The chemical problem at this site was to cover a greasy patch of helix while accommodating the acidic and basic side chains around its rim. The target was a DUF952 domain-containing protein from Cytophagales, and the design was a 91-residue minibinder.

Target sequence: MIYHIATQEVWNSQLQLASYFPTEFEKEGFIHLSTEAQVAVVLQRYYKGREDLLLLTVDETKLTAQLKYEPSTGNELYPHLFGGLDKSAVVKVESIPKVE

Starting binder: SSRELFREFVRRIDRMIREYRERGGKDPRRFFYRVMVKVLSFIARHAPEIDERALRRFARRLKEAFPNLPIAKKLESIVMKEFRYHKELAQ

Predicted complex (target, then binder):
């Protein structure tokens, strides 16, 4: 399983669609995901002060777009998805506590 | 002192865990992220001042607060990797 951090507003605006596209997709051309061990670090580094976040659990075997593990912060490999996130690949959605 | 700063932080985390248990220990994954963000934030702010052995002992003990949560098995490695990253940045 891999993970995606979504805002409630953007996720909820796309509930009726077969694929989900977070805001960063338009500019970057891919979706940021995380391994399980990377989630807490990503929350701490990039989501300080947020309380509107969802954690999506993603079955990578059900993704249709290309998934590549690419260097990012600290030269660590992070999963990047080069297309929409298939809703059928999202197996769990849960709220994240306020990032303090 | 640096040792007092770390001890005060540990006491704060231990209080959070105690209160979580007293309230029934519900939603352990959500609580895990709450705790981990605080631990990683402390490391990001204070890495040069943290004793590595003390941090490792704390991380091993902290895992025990989450006996039925699989990601907690990686708690020490997550903490120590981020500690080393921030120590290297400070140099």
């Amino acid at each position: 399983m891999i993970y995606h951090i979504a805002t409630q507003e953007v996720w909820n605006s796309q509930l009726q669609l077969a694929s989900y596209f977070p805001t960063e997709f338009e500019k970057e051309g891919f979706i940021h995901l995380s391994t399980e061990a990377q989630v807490a670090v990503v929350l701490q580094r990039y989501y300080k002060g947020r309380e509107d976040l969802l954690l999506l659990t993603v079955d990578e075997t059900k993704l249709t777009a290309q998934l590549k593990y690419e260097p990012s912060t600290g030269n660590e490999l992070y999963p990047h998805l080069f297309g929409g996130l298939d809703k059928s690949a999202v197996v769990k959605v849960e709220s994240i506590p306020k990032v303090e | 002192s640096s040792r007092e700063l770390f001890r005060e932080f540990v006491r704060r985390i231990d209080r959070m865990i105690r209160e979580y248990r007293e309230r029934g220990g519900k939603d352990p994954r959500r609580f895990f992220y709450r705790v981990m963000v605080k631990v990683l934030s402390f490391i990001a702010r204070h890495a040069p001042e943290i004793d590595e052995r003390a941090l490792r002992r704390f991380a091993r003990r902290l895992k025990e607060a989450f006996p039925n949560l699989p990601i907690a098995k990686k708690l020490e490695s997550i903490v120590m990797k981020e500690f080393r990253y921030h120590k290297e940045l400070a140099q």

The binder met the target with two helices. Its second helix laid Tyr33, Val37 and Leu40 across the target's Val39, Ala40, Val41 and Leu43, while its fourth offered Lys81 and Glu82 to the target's Glu76 and Arg45. All structures and binding changes here were computed by a model, and none was measured.

The first candidate carried V37L, and the predicted outcome was essentially unchanged affinity. On the binder's second helix, valine had rested against the target's Leu43. The longer leucine also reached Gln44 and Val99, to no evident benefit, so the starting design remained the current lead.

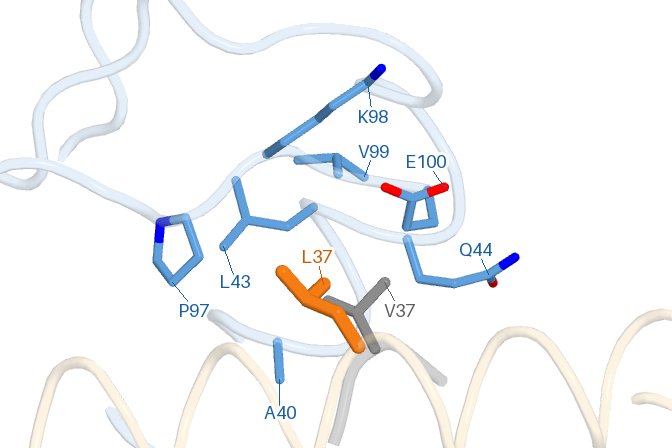
V37L beside the target's Leu43, Gln44 and Val99, with the old side chain gray, the new one orange and target residues blue. Here and below, any dashes link polar atoms that lie close in one sampled model; some don't hold up in repeat predictions, and the text doesn't count them.

Next to the current lead, the E82Q candidate was predicted to bind worse. Glutamine kept the packing against the target's Val41 but reduced the salt bridge with its Arg45 to a hydrogen bond. The binder's Lys38 also lost the target's Glu100, so weaker charge pairing was a plausible cause.

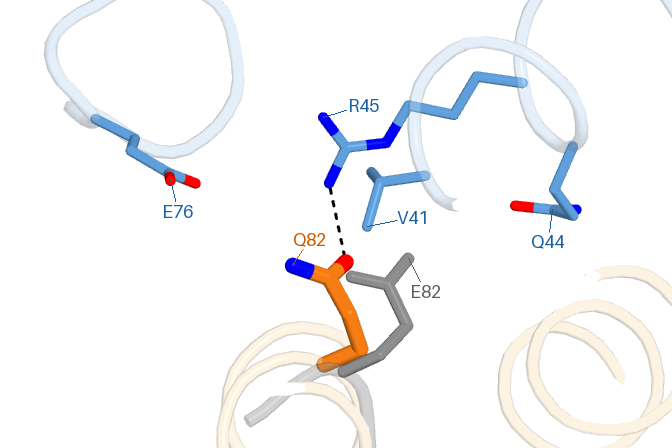
E82Q with the target's Val41 and Arg45.

Here is what R29F, Y33L and I78V did together: they lowered predicted affinity. The binder's Phe29 leaned on the target's Tyr3 and Glu36, where arginine had paired with Glu94. Leucine at 33 gave up the target's Leu43 and Leu55, and the shorter valine at 78 only grazed its Ala37 and Val41. No single swap could be blamed.

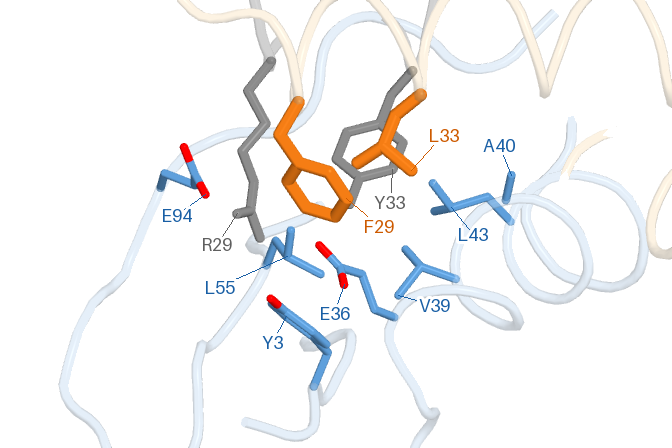
Y33L and R29F with the target's Tyr3, Glu36, Leu43, Leu55 and Glu94.

Then came R34K, Y85E and H86Y, which helped modelled binding. Lysine at 34 lay against the target's Pro97, as arginine had. On the fourth helix, glutamate at 85 replaced ring packing on the target's Arg45 and Gly74 with a salt bridge to that arginine, while tyrosine at 86 brushed Gln44 and Arg45, where histidine had made no lasting contact. The credit belonged to the set, and this candidate became the current lead.

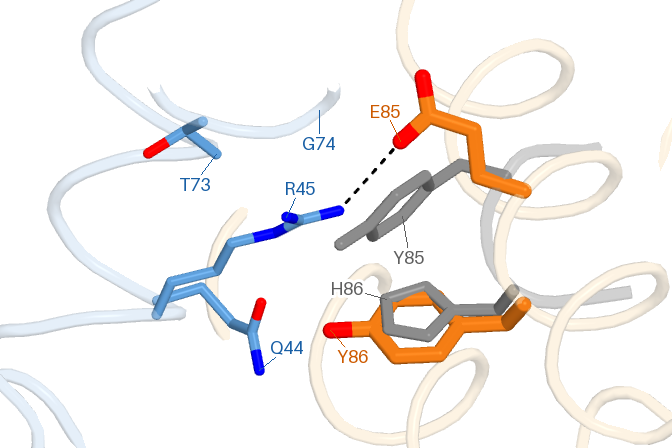
Y85E and H86Y with the target's Gln44, Arg45 and Gly74.

The R29N candidate was one to drop, with far weaker predicted binding. In the current lead, the binder's Arg29 formed salt bridges with both Glu36 and Glu94 of the target. Short, neutral asparagine managed only a hydrogen bond to Glu94, suggesting that this acidic corner needed reach and positive charge.

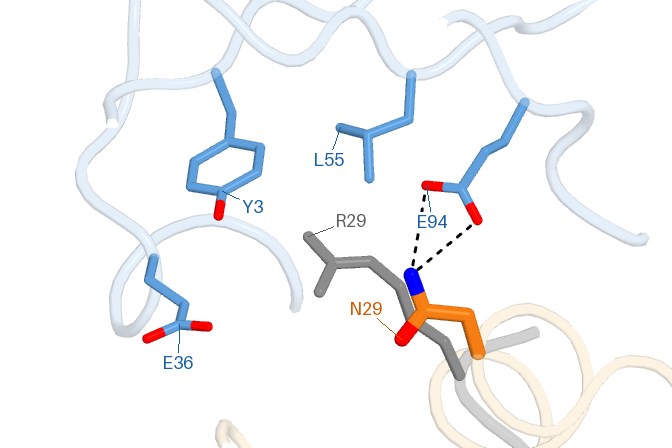
R29N with the target's Glu36 and Glu94.

Once R29F, L40N and E82L were in the sequence, predicted affinity was far lower. The swaps removed the binder's charged partners for the target's Glu36, Glu94 and Arg45, and put a polar group where leucine had covered its Ala40, Val41 and Gln44. The model could not place this candidate reliably, so its new contacts were unknown.

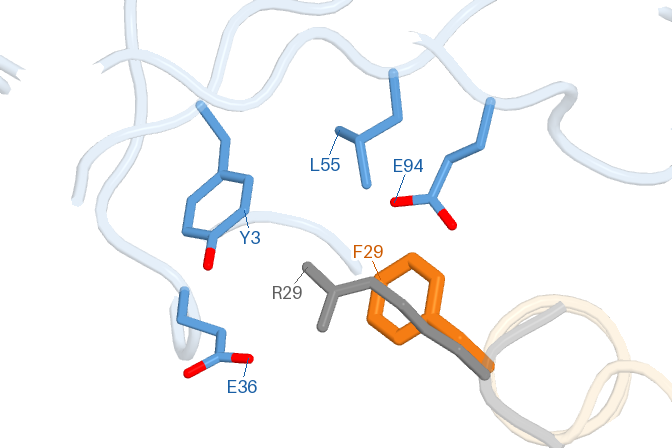
R29F, laid onto the earlier design's pose, near the target's Glu36 and Glu94.

For E82Q, now made in the current lead, the predicted outcome was about the same affinity. The salt bridge to the target's Arg45 again became a hydrogen bond. This time, however, the binder's Glu85 also paired with that arginine and its Tyr86 gained a hydrogen bond to it, which may have cushioned the loss. Glu82 stayed.

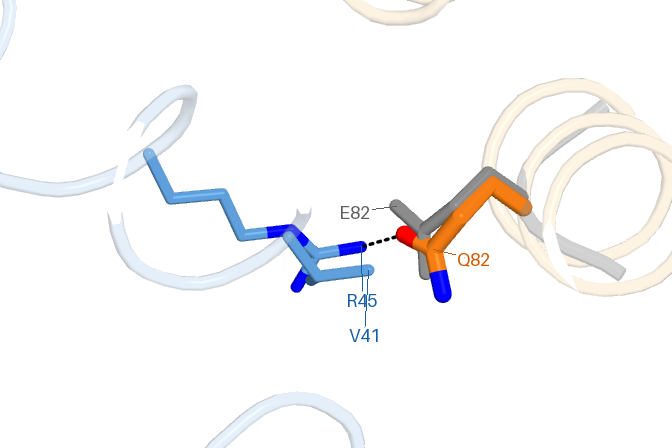
E82Q with the target's Val41 and Arg45.

Compared with the current lead, the candidate bearing R29Q, L40M and E85Q was expected to bind far worse. It neutralized partners of the target's Glu36, Glu94 and Arg45, and exchanged the leucine over its Ala40 and Val41 for flexible methionine. No trustworthy arrangement of the complex emerged, although the earlier R29N result made the missing arginine a suspect.

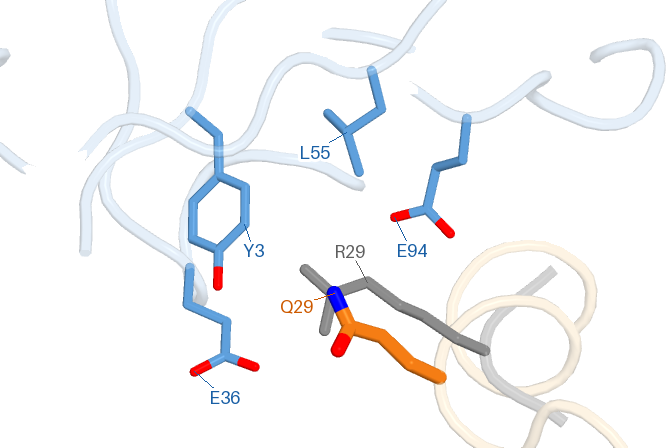
R29Q with the target's Glu36 and Glu94.

What Y33L did on its own was raise predicted affinity. Leucine kept tyrosine's contacts with the target's Val39, Ala40 and Leu43 and let go of Leu55, while the binder's Met36 settled against Ala40. A compact hydrocarbon side chain perhaps fitted this patch more snugly than the ring. This candidate became the current lead, carrying a swap that had earlier been part of a losing trio.

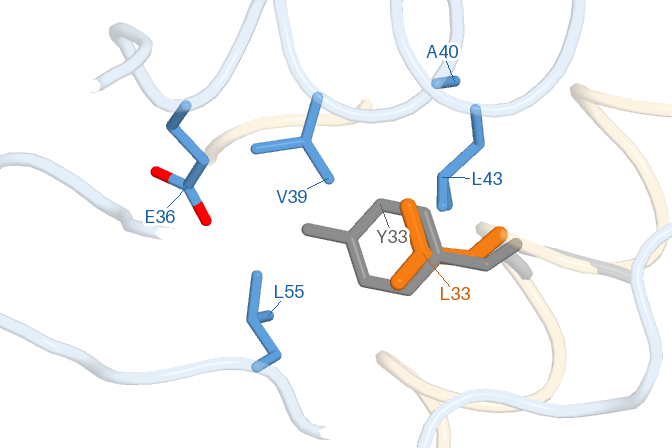
Y33L with the target's Val39, Ala40, Leu43 and Leu55.

Consider next L33I, V37A and E82N, which badly hurt modelled binding. Isoleucine at 33 held only the target's Val39, alanine at 37 left Leu43 for Val99, and asparagine at 82 scarcely reached Val41 or Arg45. Thinner packing and a lost salt bridge came together, and their costs could not be separated.

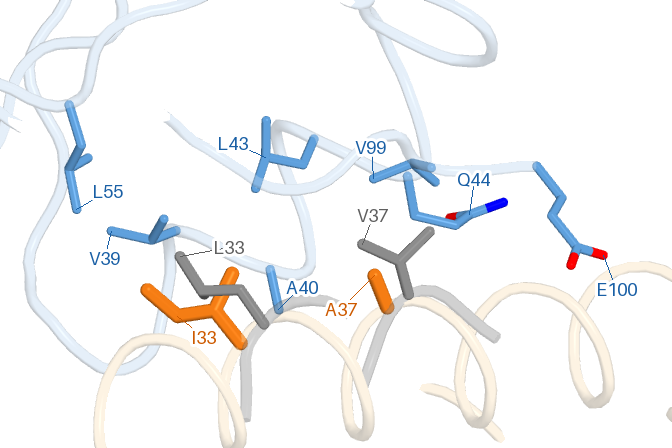
L33I and V37A with the target's Val39, Ala40, Leu43 and Val99.

The E85Y candidate brought no clear gain or loss in predicted binding, and the current lead stood. The restored tyrosine packed against the target's Arg45 instead of pairing with its charge. This cautioned against crediting the binder's Glu85 alone for the earlier three-swap gain.

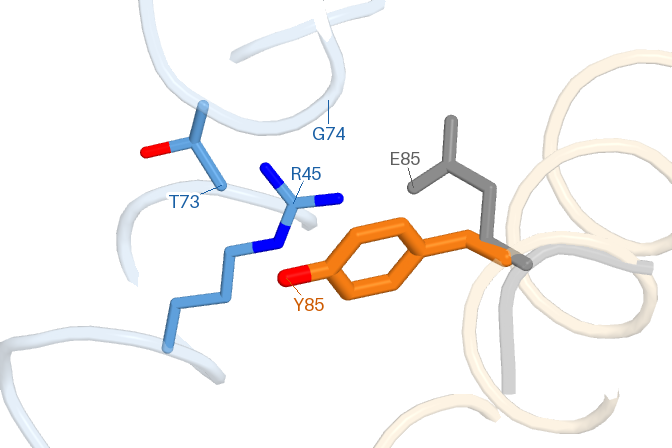
E85Y with the target's Arg45, Thr73 and Gly74.

With S41E in the sequence, computed affinity was about unchanged, and the swap was not kept. Serine on the binder's second helix had only skimmed the target's Gln44 and Glu100, whereas glutamate made a hydrogen bond to Gln44 and a salt bridge with Lys48. Such pairs may barely repay the cost of shedding water.

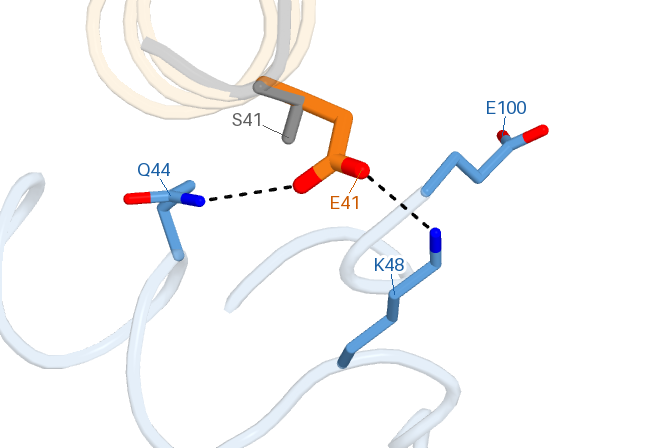
S41E with the target's Gln44, Lys48 and Glu100.

For R30E, the predicted outcome was a loss of affinity. Glutamate still lay against the target's Pro97 but lacked arginine's hydrogen bond to Ser95. Bringing a negative charge near the target's Glu94 may have added to the cost.

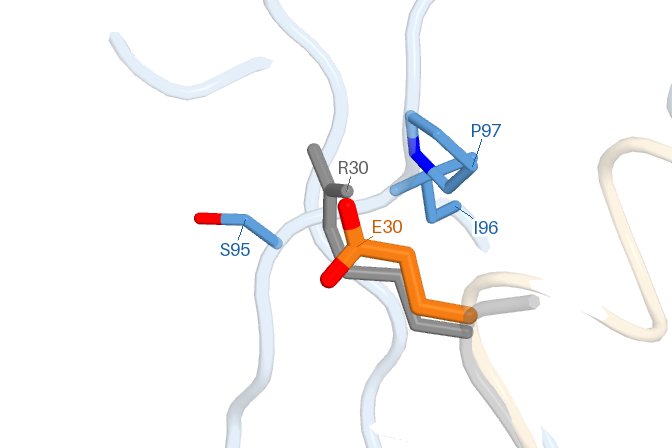
R30E with the target's Ser95, Ile96 and Pro97.

Beside the current lead, the E85F candidate was predicted to bind about equally well. Phenylalanine traded the salt bridge for packing against the target's Arg45, Thr73 and Gly74. As with tyrosine, a ring seemed a fair substitute for the charge, and Glu85 stayed.

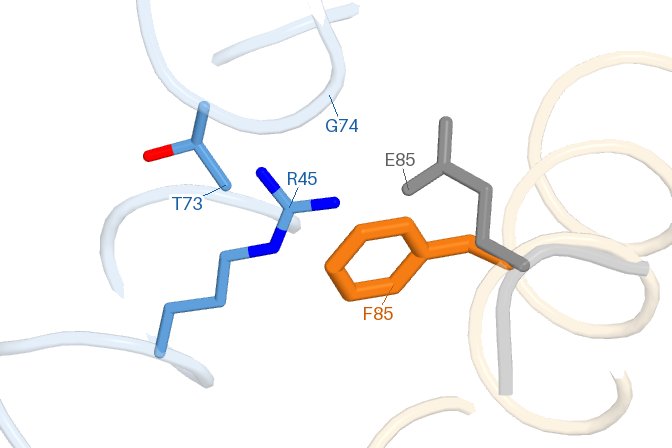
E85F with the target's Arg45, Thr73 and Gly74.

The effect of R29I, K34E and K74R was a steep fall in predicted affinity. Isoleucine at 29 gave up both salt bridges and made only glancing contact with the target's Leu55 and Glu94. Glutamate at 34 stayed on the target's Pro97, and arginine at 74 packed against its Ala37, which lysine had hardly reached. Losing the binder's Arg29 was the likeliest cause, though it was not isolated here.

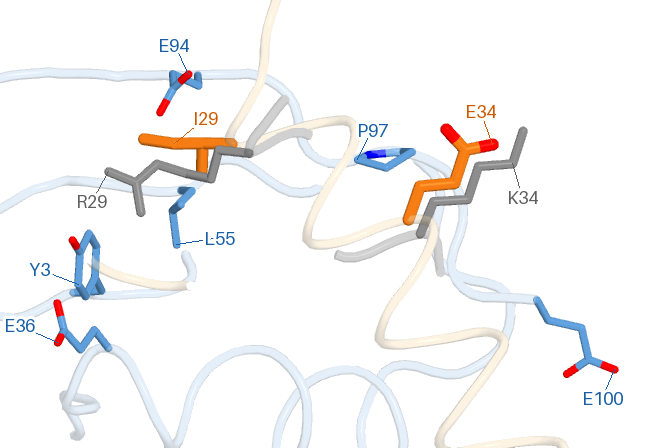
R29I and K34E with the target's Glu36, Leu55, Glu94 and Pro97.

Turning to L33M, this swap hurt modelled binding. Methionine reached the target's Leu55 but abandoned Val39, Ala40 and Leu43. Being hydrophobic was apparently not enough, and the shape of the side chain mattered too.

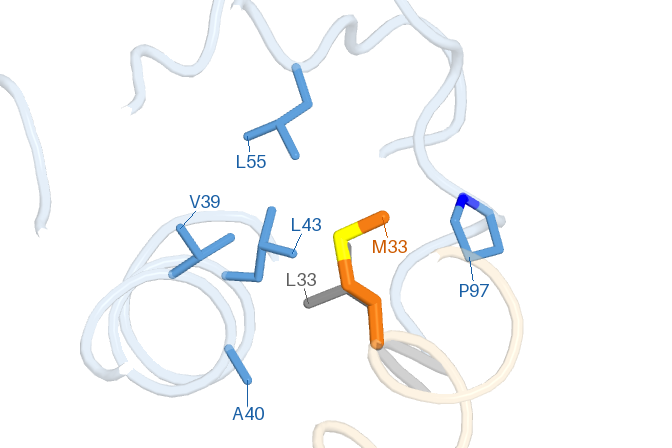
L33M with the target's Val39, Ala40, Leu43 and Leu55.

The candidate with L33Y, K81N and Y86A was set aside, with far poorer predicted binding. Tyrosine at 33 regained the target's Leu55, but the binder's Met36 came off the target's Ala40. Asparagine at 81 lost the salt bridge to the target's Glu76, and alanine at 86 lost a light touch on its Gln44 and Arg45. Undoing the helpful leucine probably explained some of the fall, with the other swaps' shares unknown.

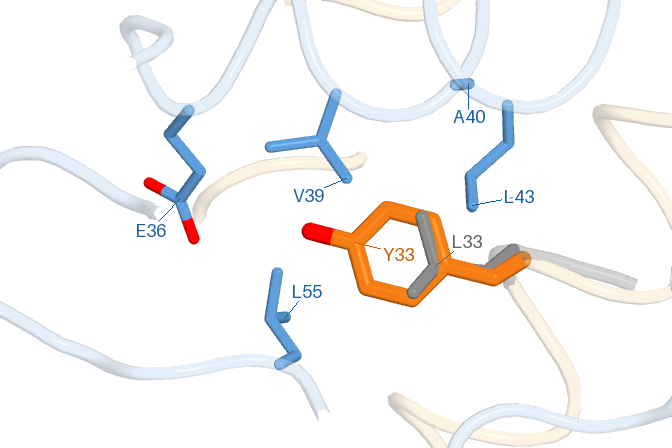
L33Y with the target's Val39, Ala40, Leu43 and Leu55.

The best design overall therefore carried Y33L, R34K, Y85E and H86Y. It was predicted to bind far better than the start, with a confidently modelled interface.

Final binder: SSRELFREFVRRIDRMIREYRERGGKDPRRFFLKVMVKVLSFIARHAPEIDERALRRFARRLKEAFPNLPIAKKLESIVMKEFREYKELAQ

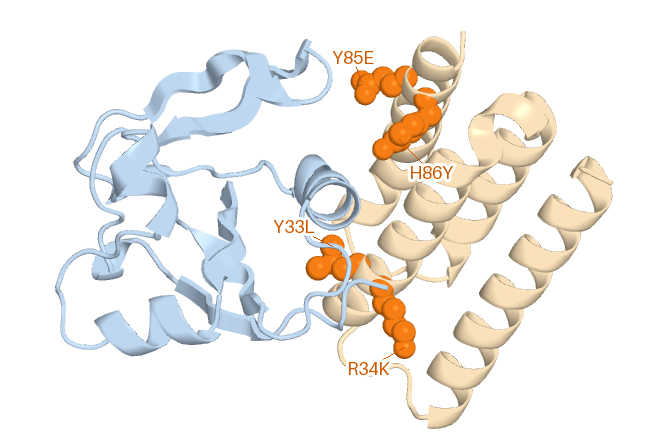
The final complex, with the target pale blue, the binder pale orange and the side chains that differ from the start as orange spheres.

For this target, the predictions favored a close-fitting hydrophobic center with matched charges around it. The clearest preferences were the binder's Arg29 between the target's Glu36 and Glu94, its Arg30 at Ser95, and its Leu33 over Val39, Ala40 and Leu43. Binder position 37 accepted valine or leucine. The binder's Leu40, Ile78 and Lys81 also sat in the interface, but were changed only in losing combinations, so their individual worth remained uncertain.

Facing the target's Arg45, the predictions favored keeping an acid at binder position 82 or 85, with 85 also accepting an aromatic ring when Glu82 was present. They argued against neutralizing binder position 29, making 30 acidic, or putting methionine or tyrosine at 33, and extra contacts from 37 or 41 offered no clear advantage.